Substitutions in a minibinder against a Bet v I/Major latex protein domain

The starting design was a helical minibinder of 66 residues, modelled with its first helix lying against a Bet v I/Major latex protein domain-containing protein from Lamiales.

Target sequence: MANRPDSVDAICPIRSPAEKFYNFFKNNMNELVNIFPAAFTEVKVLEGEEGSVGCVKQWTYVLGGITLTAKVLIEAIDDAAKSITFTVQEGDVLQLYKSFKAILSVSEGSAKWTFEYEKTNLLTPPPELYIPLAITASTLVDAYLLIN

Starting design: MKLSKKEALQMLMAMMSYFRENKKKHGSPGSEFYHYKRRVMAAAKGEDAEEAAEAYEEFQEYRRKQ

Predicted structure:
């Protein structure tokens, strides 16, 4: 009751078909290093396979002008709901939060990113820098998919 | 003393929270917000803890006057 995680949401309108958008993040998300290189500078698959629960990737990315790394587990995939849970196992963001995950949910016309986190203390600010990152990444992926 | 990634992220997360709250209430956080944001971001990129702390404290004072 007192320990439920907090969250912030990023909602991005999309024009590409929901299935195509979802499939990008499920099976082709490594391409973010080519589509949005200013923010996503490197990715390595450490365990498992893209598109599968249990896949662990090491991402190098830029947030607020600061270069960060994270090991990110694909913890859940729900194809019917077009939902993917990305859970940070290790990374710079865990210096601020006890736990941190990103949940993508795709509908026709809309992609929603939910960032669930646990604060380390009462003064820990919400992870608001992830909002514009998620919106810009989604906007660029959507534009890419409309052309390709 | 170099500015840690944790310290820089805390400052910038807090500033973004202020920005979103004030954009919702006033349509804009005001031009001085971007001045302080740019200074904190530049100091964080250069790992300059003293400049980051100075810029952030000036932002906090600006915020208190609003």
């Amino acid at each position: 009751m007192a320990n439920r995680p907090d969250s912030v949401d990023a909602i991005c309108p999309i024009r590409s078909p929901a299935e195509k958008f979802y499939n990008f993040f499920k099976n082709n998300m490594n391409e973010l290093v080519n589509i949005f290189p200013a923010a996503f500078t490197e990715v390595k698959v450490l365990e498992g396979e893209e598109g599968s629960v249990g896949c662990v990737k090491q991402w190098t990315y830029v947030l607020g002008g600061i270069t960060l790394t994270a090991k990110v587990l694909i913890e859940a995939i729900d194809d019917a709901a077009k939902s993917i849970t990305f859970t940070v196992q290790e990374g710079d963001v865990l210096q601020l939060y006890k736990s941190f995950k990103a949940i993508l949910s795709v509908s026709e016309g809309s992609a929603k990113w939910t960032f669930e986190y646990e604060k380390t203390n009462l003064l820990t600010p919400p992870p608001e820098l992830y909002i514009p990152l998620a919106i810009t990444a989604s906007t660029l992926v959507d534009a890419y998919l409309l052309i390709n | 003393m170099k500015l840690s990634k944790k310290e820089a992220l805390q400052m910038l997360m807090a500033m973004m929270s202020y920005f979103r709250e004030n954009k919702k209430k006033h349509g804009s956080p005001g031009s001085e917000f971007y001045h302080y944001k740019r200074r904190v971001m530049a100091a964080a990129k250069g790992e300059d803890a003293e400049e980051a702390a100075e810029a952030y404290e000036e932002f906090q004072e600006y915020r208190r006057k609003q």

At one end of this helix, binder Lys5, Lys6, Ala8 and Leu9 covered a patch around target Ile66, Leu68 and Leu96. Further along, binder Leu12, Met13, Ala14, Met16, Ser17 and Arg20 followed the target's proline-rich stretch from Pro125 to Ile131. Binder Ala44, in the second helix, also met target Ile66. All structures and binding effects were computational predictions, with nothing measured experimentally.

Round 1. Leu12Phe+Met13Val replaced a leucine spanning target Ile66 and Leu129 and a methionine resting against target Pro125, Pro127, Leu129 and Tyr130. If adopted, the pair was predicted to leave the starting design by far the better binder. The variant could not be placed reliably. A bulky ring or a shortened, branched side chain may have spoiled the fit.

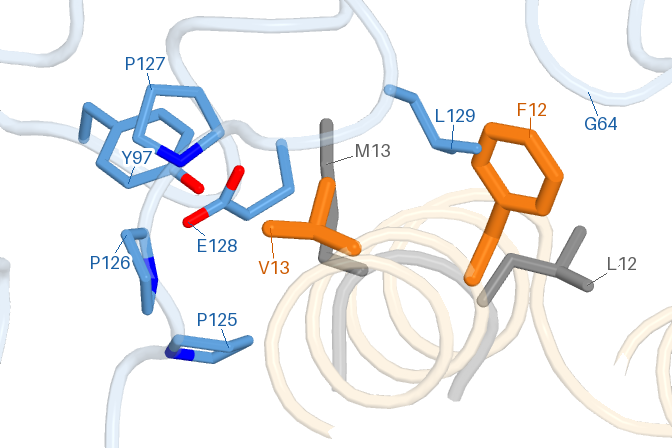
Leu12Phe+Met13Val laid onto the earlier pose, with old side chains in gray, new ones in orange, and target residues, including Gly64 and Pro125 to Leu129, in blue. Only one of the repeated predictions is pictured each time, with dashes for its possible hydrogen bonds; the description keeps to bonds found in a majority of the models.

Round 2. Lys5Phe+Gln10Val removed a lysine that touched target Ile66, hydrogen-bonded to the target Thr67 backbone and formed a salt bridge with target Asp92. The glutamine had only grazed target Leu96 and Pro125. Put simply, the binder was predicted to stick far less tightly. No dependable binding mode emerged, possibly because phenylalanine could supply neither of the lysine's polar interactions.

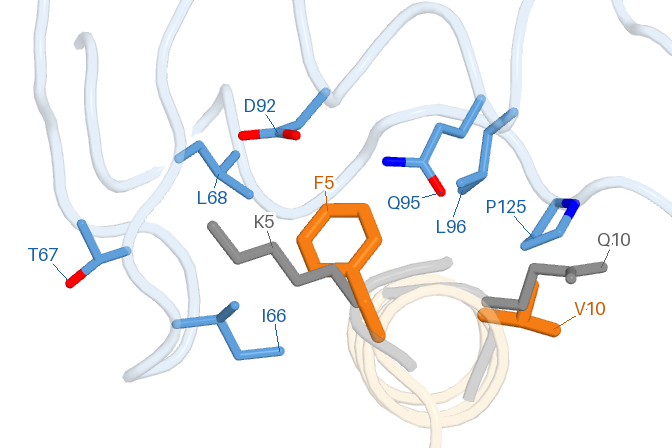
Lys5Phe+Gln10Val with target Ile66, Thr67, Asp92, Leu96 and Pro125.

Round 3. Leu12His+Arg20Gly altered the leucine between target Ile66 and Leu129 and an arginine that touched target Ile131 and formed a salt bridge with target Glu128. There was reason to expect much weaker binding. The binder's position became uncertain. Polar histidine may have suited the greasy surface poorly, and glycine may have loosened the helix.

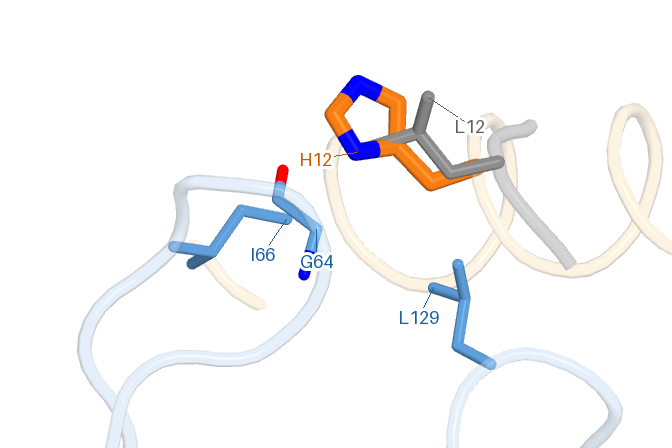
Leu12His with target Gly64, Ile66 and Leu129.

Round 4. Gln10Arg+Met13Ile changed the glutamine skimming target Leu96 and Pro125 and the methionine on the target's proline-rich stretch. When these were introduced, predicted binding declined sharply. No contacts could be assigned with confidence. Isoleucine branches close to the backbone and perhaps could not follow methionine's path, although the added charge could also have contributed.

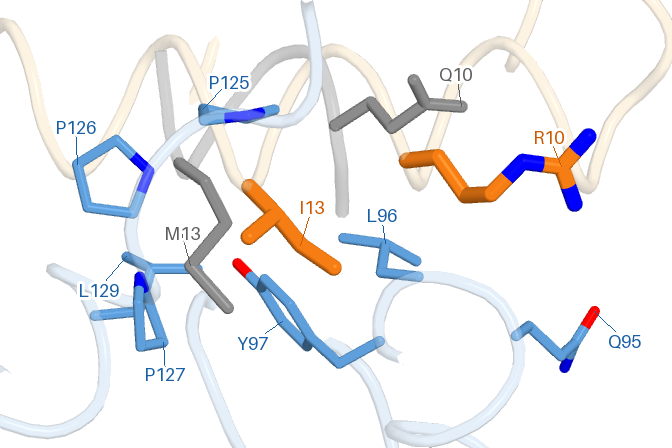
Gln10Arg+Met13Ile laid onto the earlier pose, with target Leu96, Tyr97, Pro125, Pro127 and Leu129.

Round 5. Ala44Ile enlarged the second-helix residue touching target Ile66. Following this substitution, the complex was predicted to be more stable, and the variant became the working design. Binder Ile44 kept the same partner, and binder Leu12 gained contact with target Gly64. The larger hydrophobic side chain probably covered target Ile66 more fully.

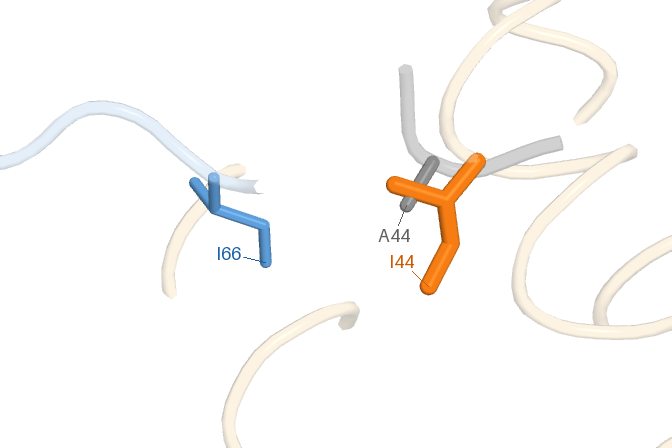
Ala44Ile with target Ile66.

Round 6. Gln10Ser+Ala53Phe replaced the glutamine, now against target Leu96, and a third-helix alanine with no consistent target contact. If the pair went ahead, the working design was expected to be roughly matched, and it stayed unchanged. Binder Ser10 only brushed target Leu96 and Pro125, and the phenylalanine found no steady partner, suggesting that neither position contributed much. Binder Ile44 lost contact with target Ile66, without an evident net cost.

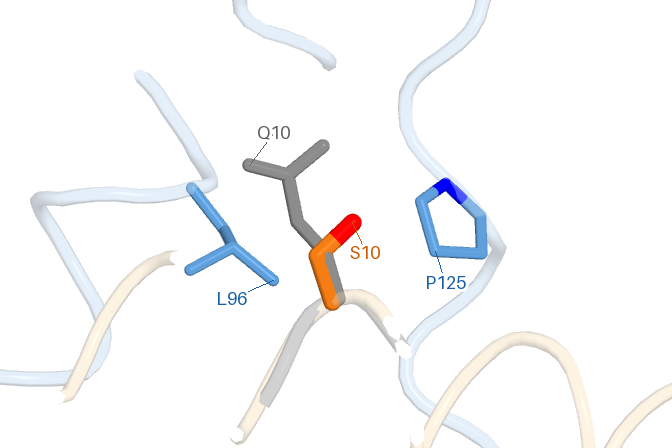
Gln10Ser with target Leu96 and Pro125.

Round 7. Leu9Met+Met16Arg exchanged a leucine seated on target Ile66, Leu68 and Leu96 and a methionine beside target Glu128 and Leu129. In short, the binder was predicted to hold less tightly. Binder Met9 traded target Ile66 for Asp92, the arginine additionally reached target Pro132, and binder Ala8 met target Ile66. Poorer hydrophobic packing at binder position 9 was a plausible cause, though not an isolated one.

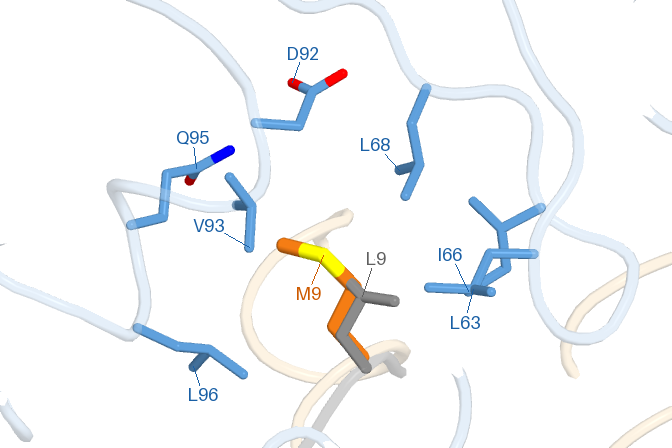
Leu9Met with target Ile66, Leu68, Asp92 and Leu96.

Round 8. Ala8Ile+Leu12Phe enlarged an alanine just within reach of target Ile66 and the leucine contacting target Gly64, Ile66 and Leu129. There were grounds to expect far weaker binding. Modelling gave no trustworthy placement, perhaps because the two larger side chains crowded target Ile66.

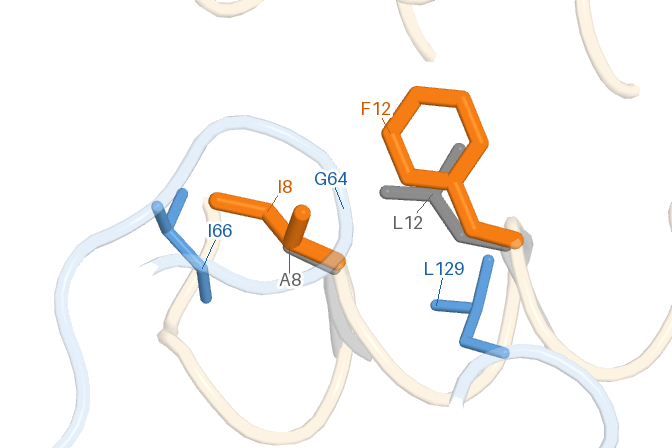
Ala8Ile+Leu12Phe with target Gly64, Ile66 and Leu129.

Round 9. Met13Tyr alone replaced the methionine lying against target Pro125, Pro127, Leu129 and Tyr130. When it entered the working design, computed binding fell steeply. No reliable arrangement of the complex remained. Together with the valine and isoleucine variants, this suggested that the site needed a slender, flexible side chain.

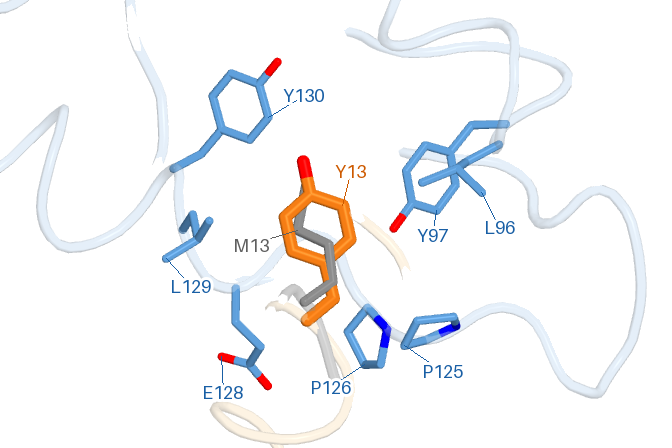
Met13Tyr with target Pro125, Pro126, Leu129 and Tyr130.

Round 10. Leu12Val+Arg20Trp shortened the leucine on target Gly64, Ile66 and Leu129 and replaced the arginine on target Glu128 and Ile131. Following these substitutions, the modelled complex was less stable. Both positions kept their partners, but a hydrogen bond to the target Glu128 backbone replaced the salt bridge. Binder Met13 shifted from target Tyr130 to Pro126, and binder Ile44 left target Ile66. New contacts, from binder Ser17 to target Glu128 and binder Met41 to target Gly65, apparently did not compensate.

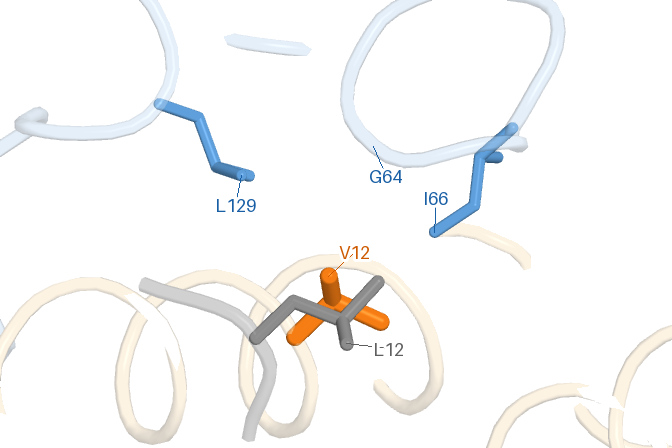
Leu12Val with target Gly64, Ile66 and Leu129.

Round 11. Ala14Ser+Met16Gln changed the alanine on target Pro125 and the methionine on target Glu128 and Leu129. If the pair went ahead, the working design was predicted to be outperformed, and both substitutions were carried forward. The new residues kept those partners, while binder Arg20 lost target Ile131. The contacts did not explain the gain, though polar glutamine may have been a better neighbour for the charged target Glu128.

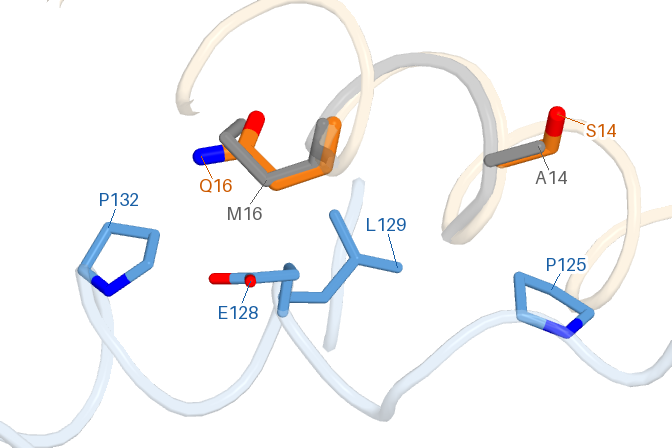
Ala14Ser+Met16Gln with target Pro125, Glu128, Leu129 and Pro132.

Round 12. Leu12Phe, this time alone, replaced the leucine touching target Gly64, Ile66 and Leu129. Put plainly, the binder was predicted to stick much less tightly. The ring retained target Ile66 and Leu129 but lost Gly64, while binder Ala8 and Arg20 regained target Ile66 and Ile131, respectively. Hydrophobicity alone seemed insufficient at a site that probably favored leucine's size and shape.

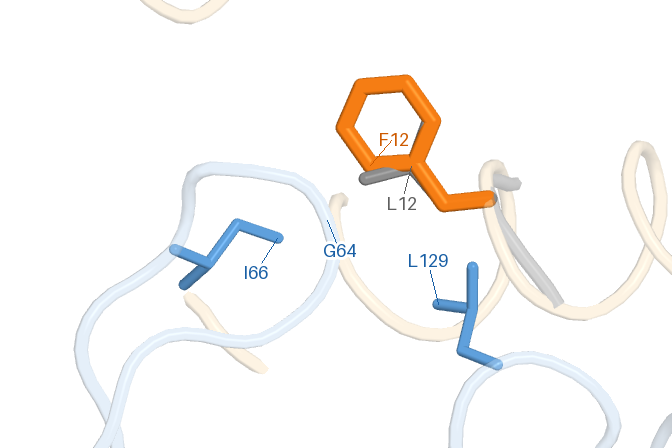
Leu12Phe with target Gly64, Ile66 and Leu129.

Round 13. Leu9Val trimmed the leucine lying among target Ile66, Leu68 and Leu96. There was reason to expect greatly weakened binding. Valine kept target Ile66 and Leu96 but no longer reached Leu68, and was probably too short to fill this hydrophobic patch.

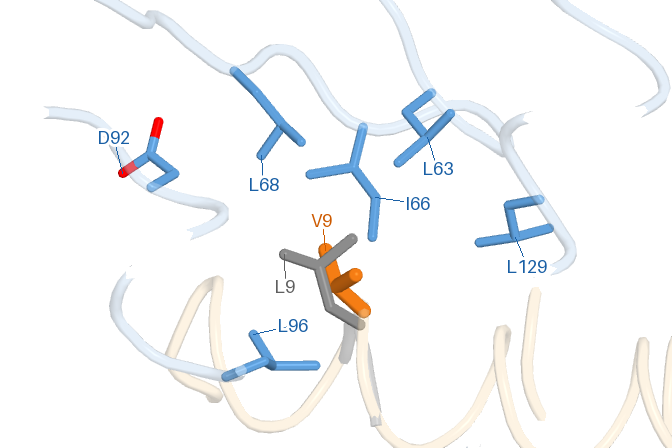
Leu9Val with target Leu63, Ile66, Leu68 and Leu96.

Round 14. Lys6Ile+Ile44Val replaced the lysine alongside target Gln95 and Leu96 and the isoleucine on target Ile66. When both were introduced, predicted binding declined. Each position kept its partners, and binder Lys5 added target Leu68, so the contacts offered no clear explanation. Valine may have surrendered some of the coverage gained in round 5, or the lysine may have mattered.

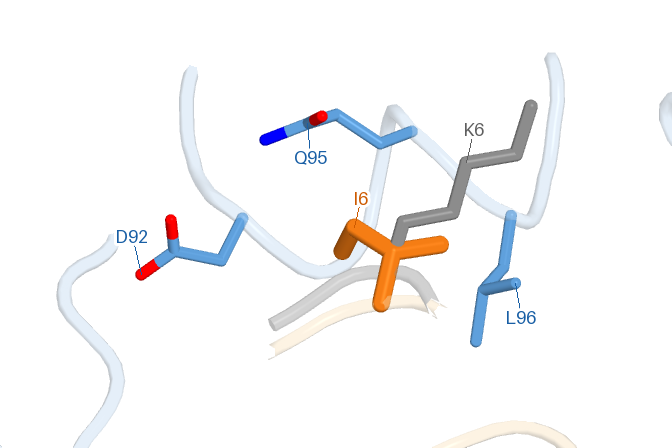
Lys6Ile with target Asp92, Gln95 and Leu96.

Round 15. Lys6Leu+Leu9Ile changed the lysine on target Gln95 and Leu96 and the leucine on target Ile66, Leu68 and Leu96. Following this pair, the complex was computed to be far less stable. Those contacts persisted, but target Ile66 lost binder Leu12 and gained binder Ala8. Moving the side-chain branch at binder position 9 may have disturbed neighbouring packing, although losing the lysine could also have counted.

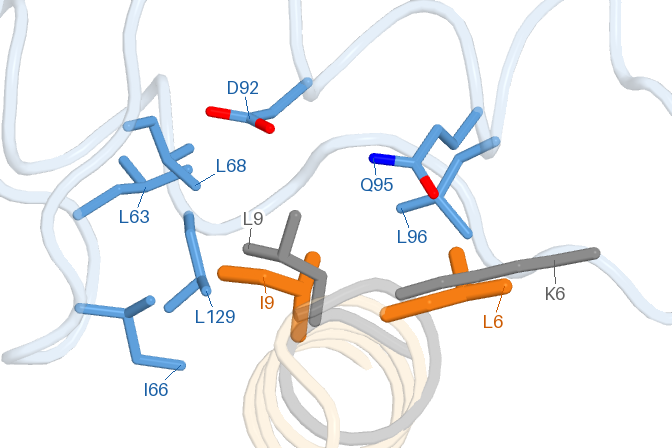
Lys6Leu+Leu9Ile with target Ile66, Leu68, Gln95 and Leu96.

Round 16. Ser17Ala+Arg20Ala replaced the serine against target Pro126 and the arginine salt-bridged to target Glu128. If adopted, the pair was predicted to outperform the working design, and both were carried forward. The alanines kept these neighbours without the salt bridge, and binder Lys5 settled against target Leu68 and Asp92. Alanine's strong helix preference may have outweighed a probably exposed charge pair, but neither substitution was tested alone.

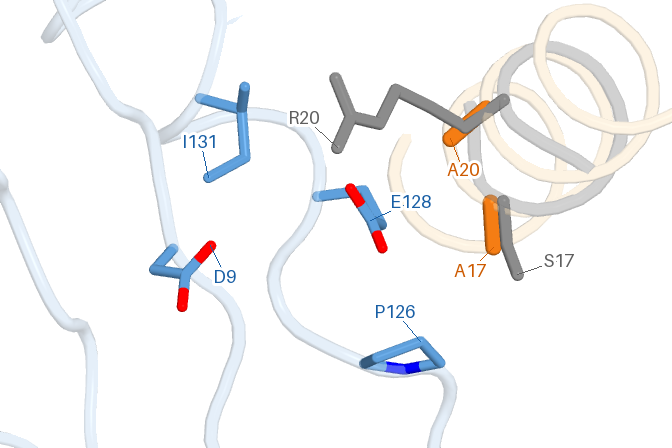
Ser17Ala+Arg20Ala with target Pro126, Glu128 and Ile131.

Round 17. Gln16Met restored the original residue where glutamine had touched target Glu128 and Leu129. Simply put, the binder was expected to grip less tightly. Methionine kept both partners, and binder Ala8 and Leu12 picked up target Ile66 and Leu129, respectively. Binder Lys5, however, lost its packing against target Leu68 and Asp92. This reversal supported a contribution from glutamine itself, perhaps through its polar amide.

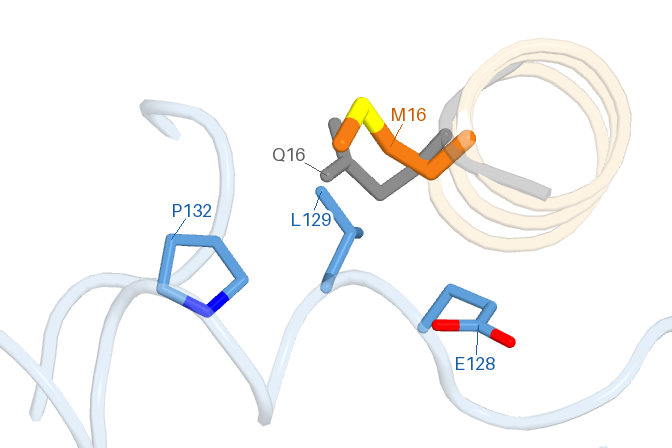
Gln16Met with target Glu128, Leu129 and Pro132.

Round 18. Ala17Leu+Met41Arg replaced the alanine on target Pro126 and a second-helix methionine that scarcely reached target Gly64 and Gly65. There was reason to expect binding neither appreciably stronger nor weaker, and the pair was not kept. The leucine added target Glu128, the arginine hydrogen-bonded to the target Gly64 backbone, and binder Leu12 gained target Leu129. Binder Lys5 lost packing against target Leu68 and Asp92, which may have offset these additions.

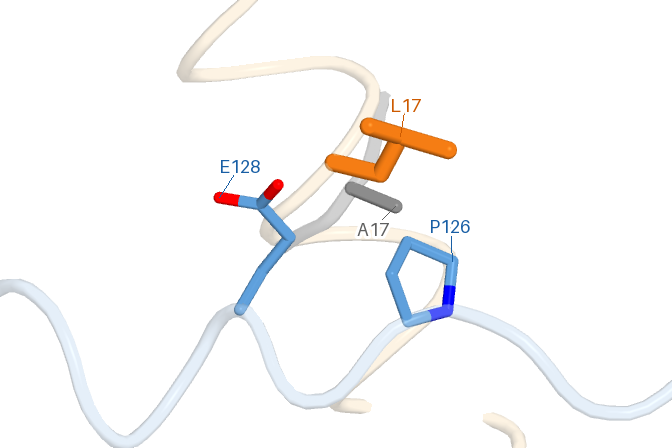
Ala17Leu with target Pro126 and Glu128.

The best design overall came from round 16 and carried Ala14Ser+Met16Gln+Ser17Ala+Arg20Ala+Ala44Ile. It was predicted to bind far better than the starting design, through a confidently modelled interface.

Final design: MKLSKKEALQMLMSMQAYFAENKKKHGSPGSEFYHYKRRVMAAIKGEDAEEAAEAYEEFQEYRRKQ

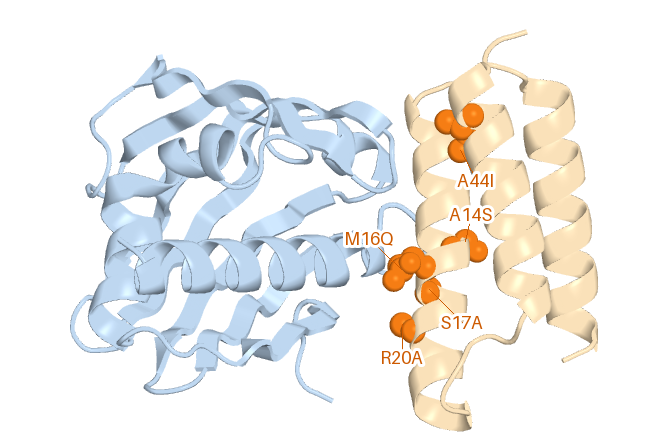
The final complex, with the target in pale blue, the binder in pale orange and side chains differing from the start as orange spheres.

Overall, the predictions favored a helix presenting Leu9 to target Ile66, Leu68 and Leu96, Leu12 to target Ile66, and flexible Met13 to the target's proline-rich stretch. Around this core, they favored hydrophobic binder Ile44 over target Ile66 and neutral, polar binder Gln16 beside target Glu128. Support came only from paired substitutions for keeping binder Lys5, which engaged target Thr67 and Asp92, for keeping binder Lys6, and for small residues at binder positions 14, 17 and 20, although position 17 also appeared to tolerate leucine. The salt bridge to target Glu128 seemed dispensable. The predictions argued most clearly against aromatic rings at binder positions 12 and 13 and a shorter side chain at position 9, and every variant that altered any of these three residues was predicted to bind more weakly.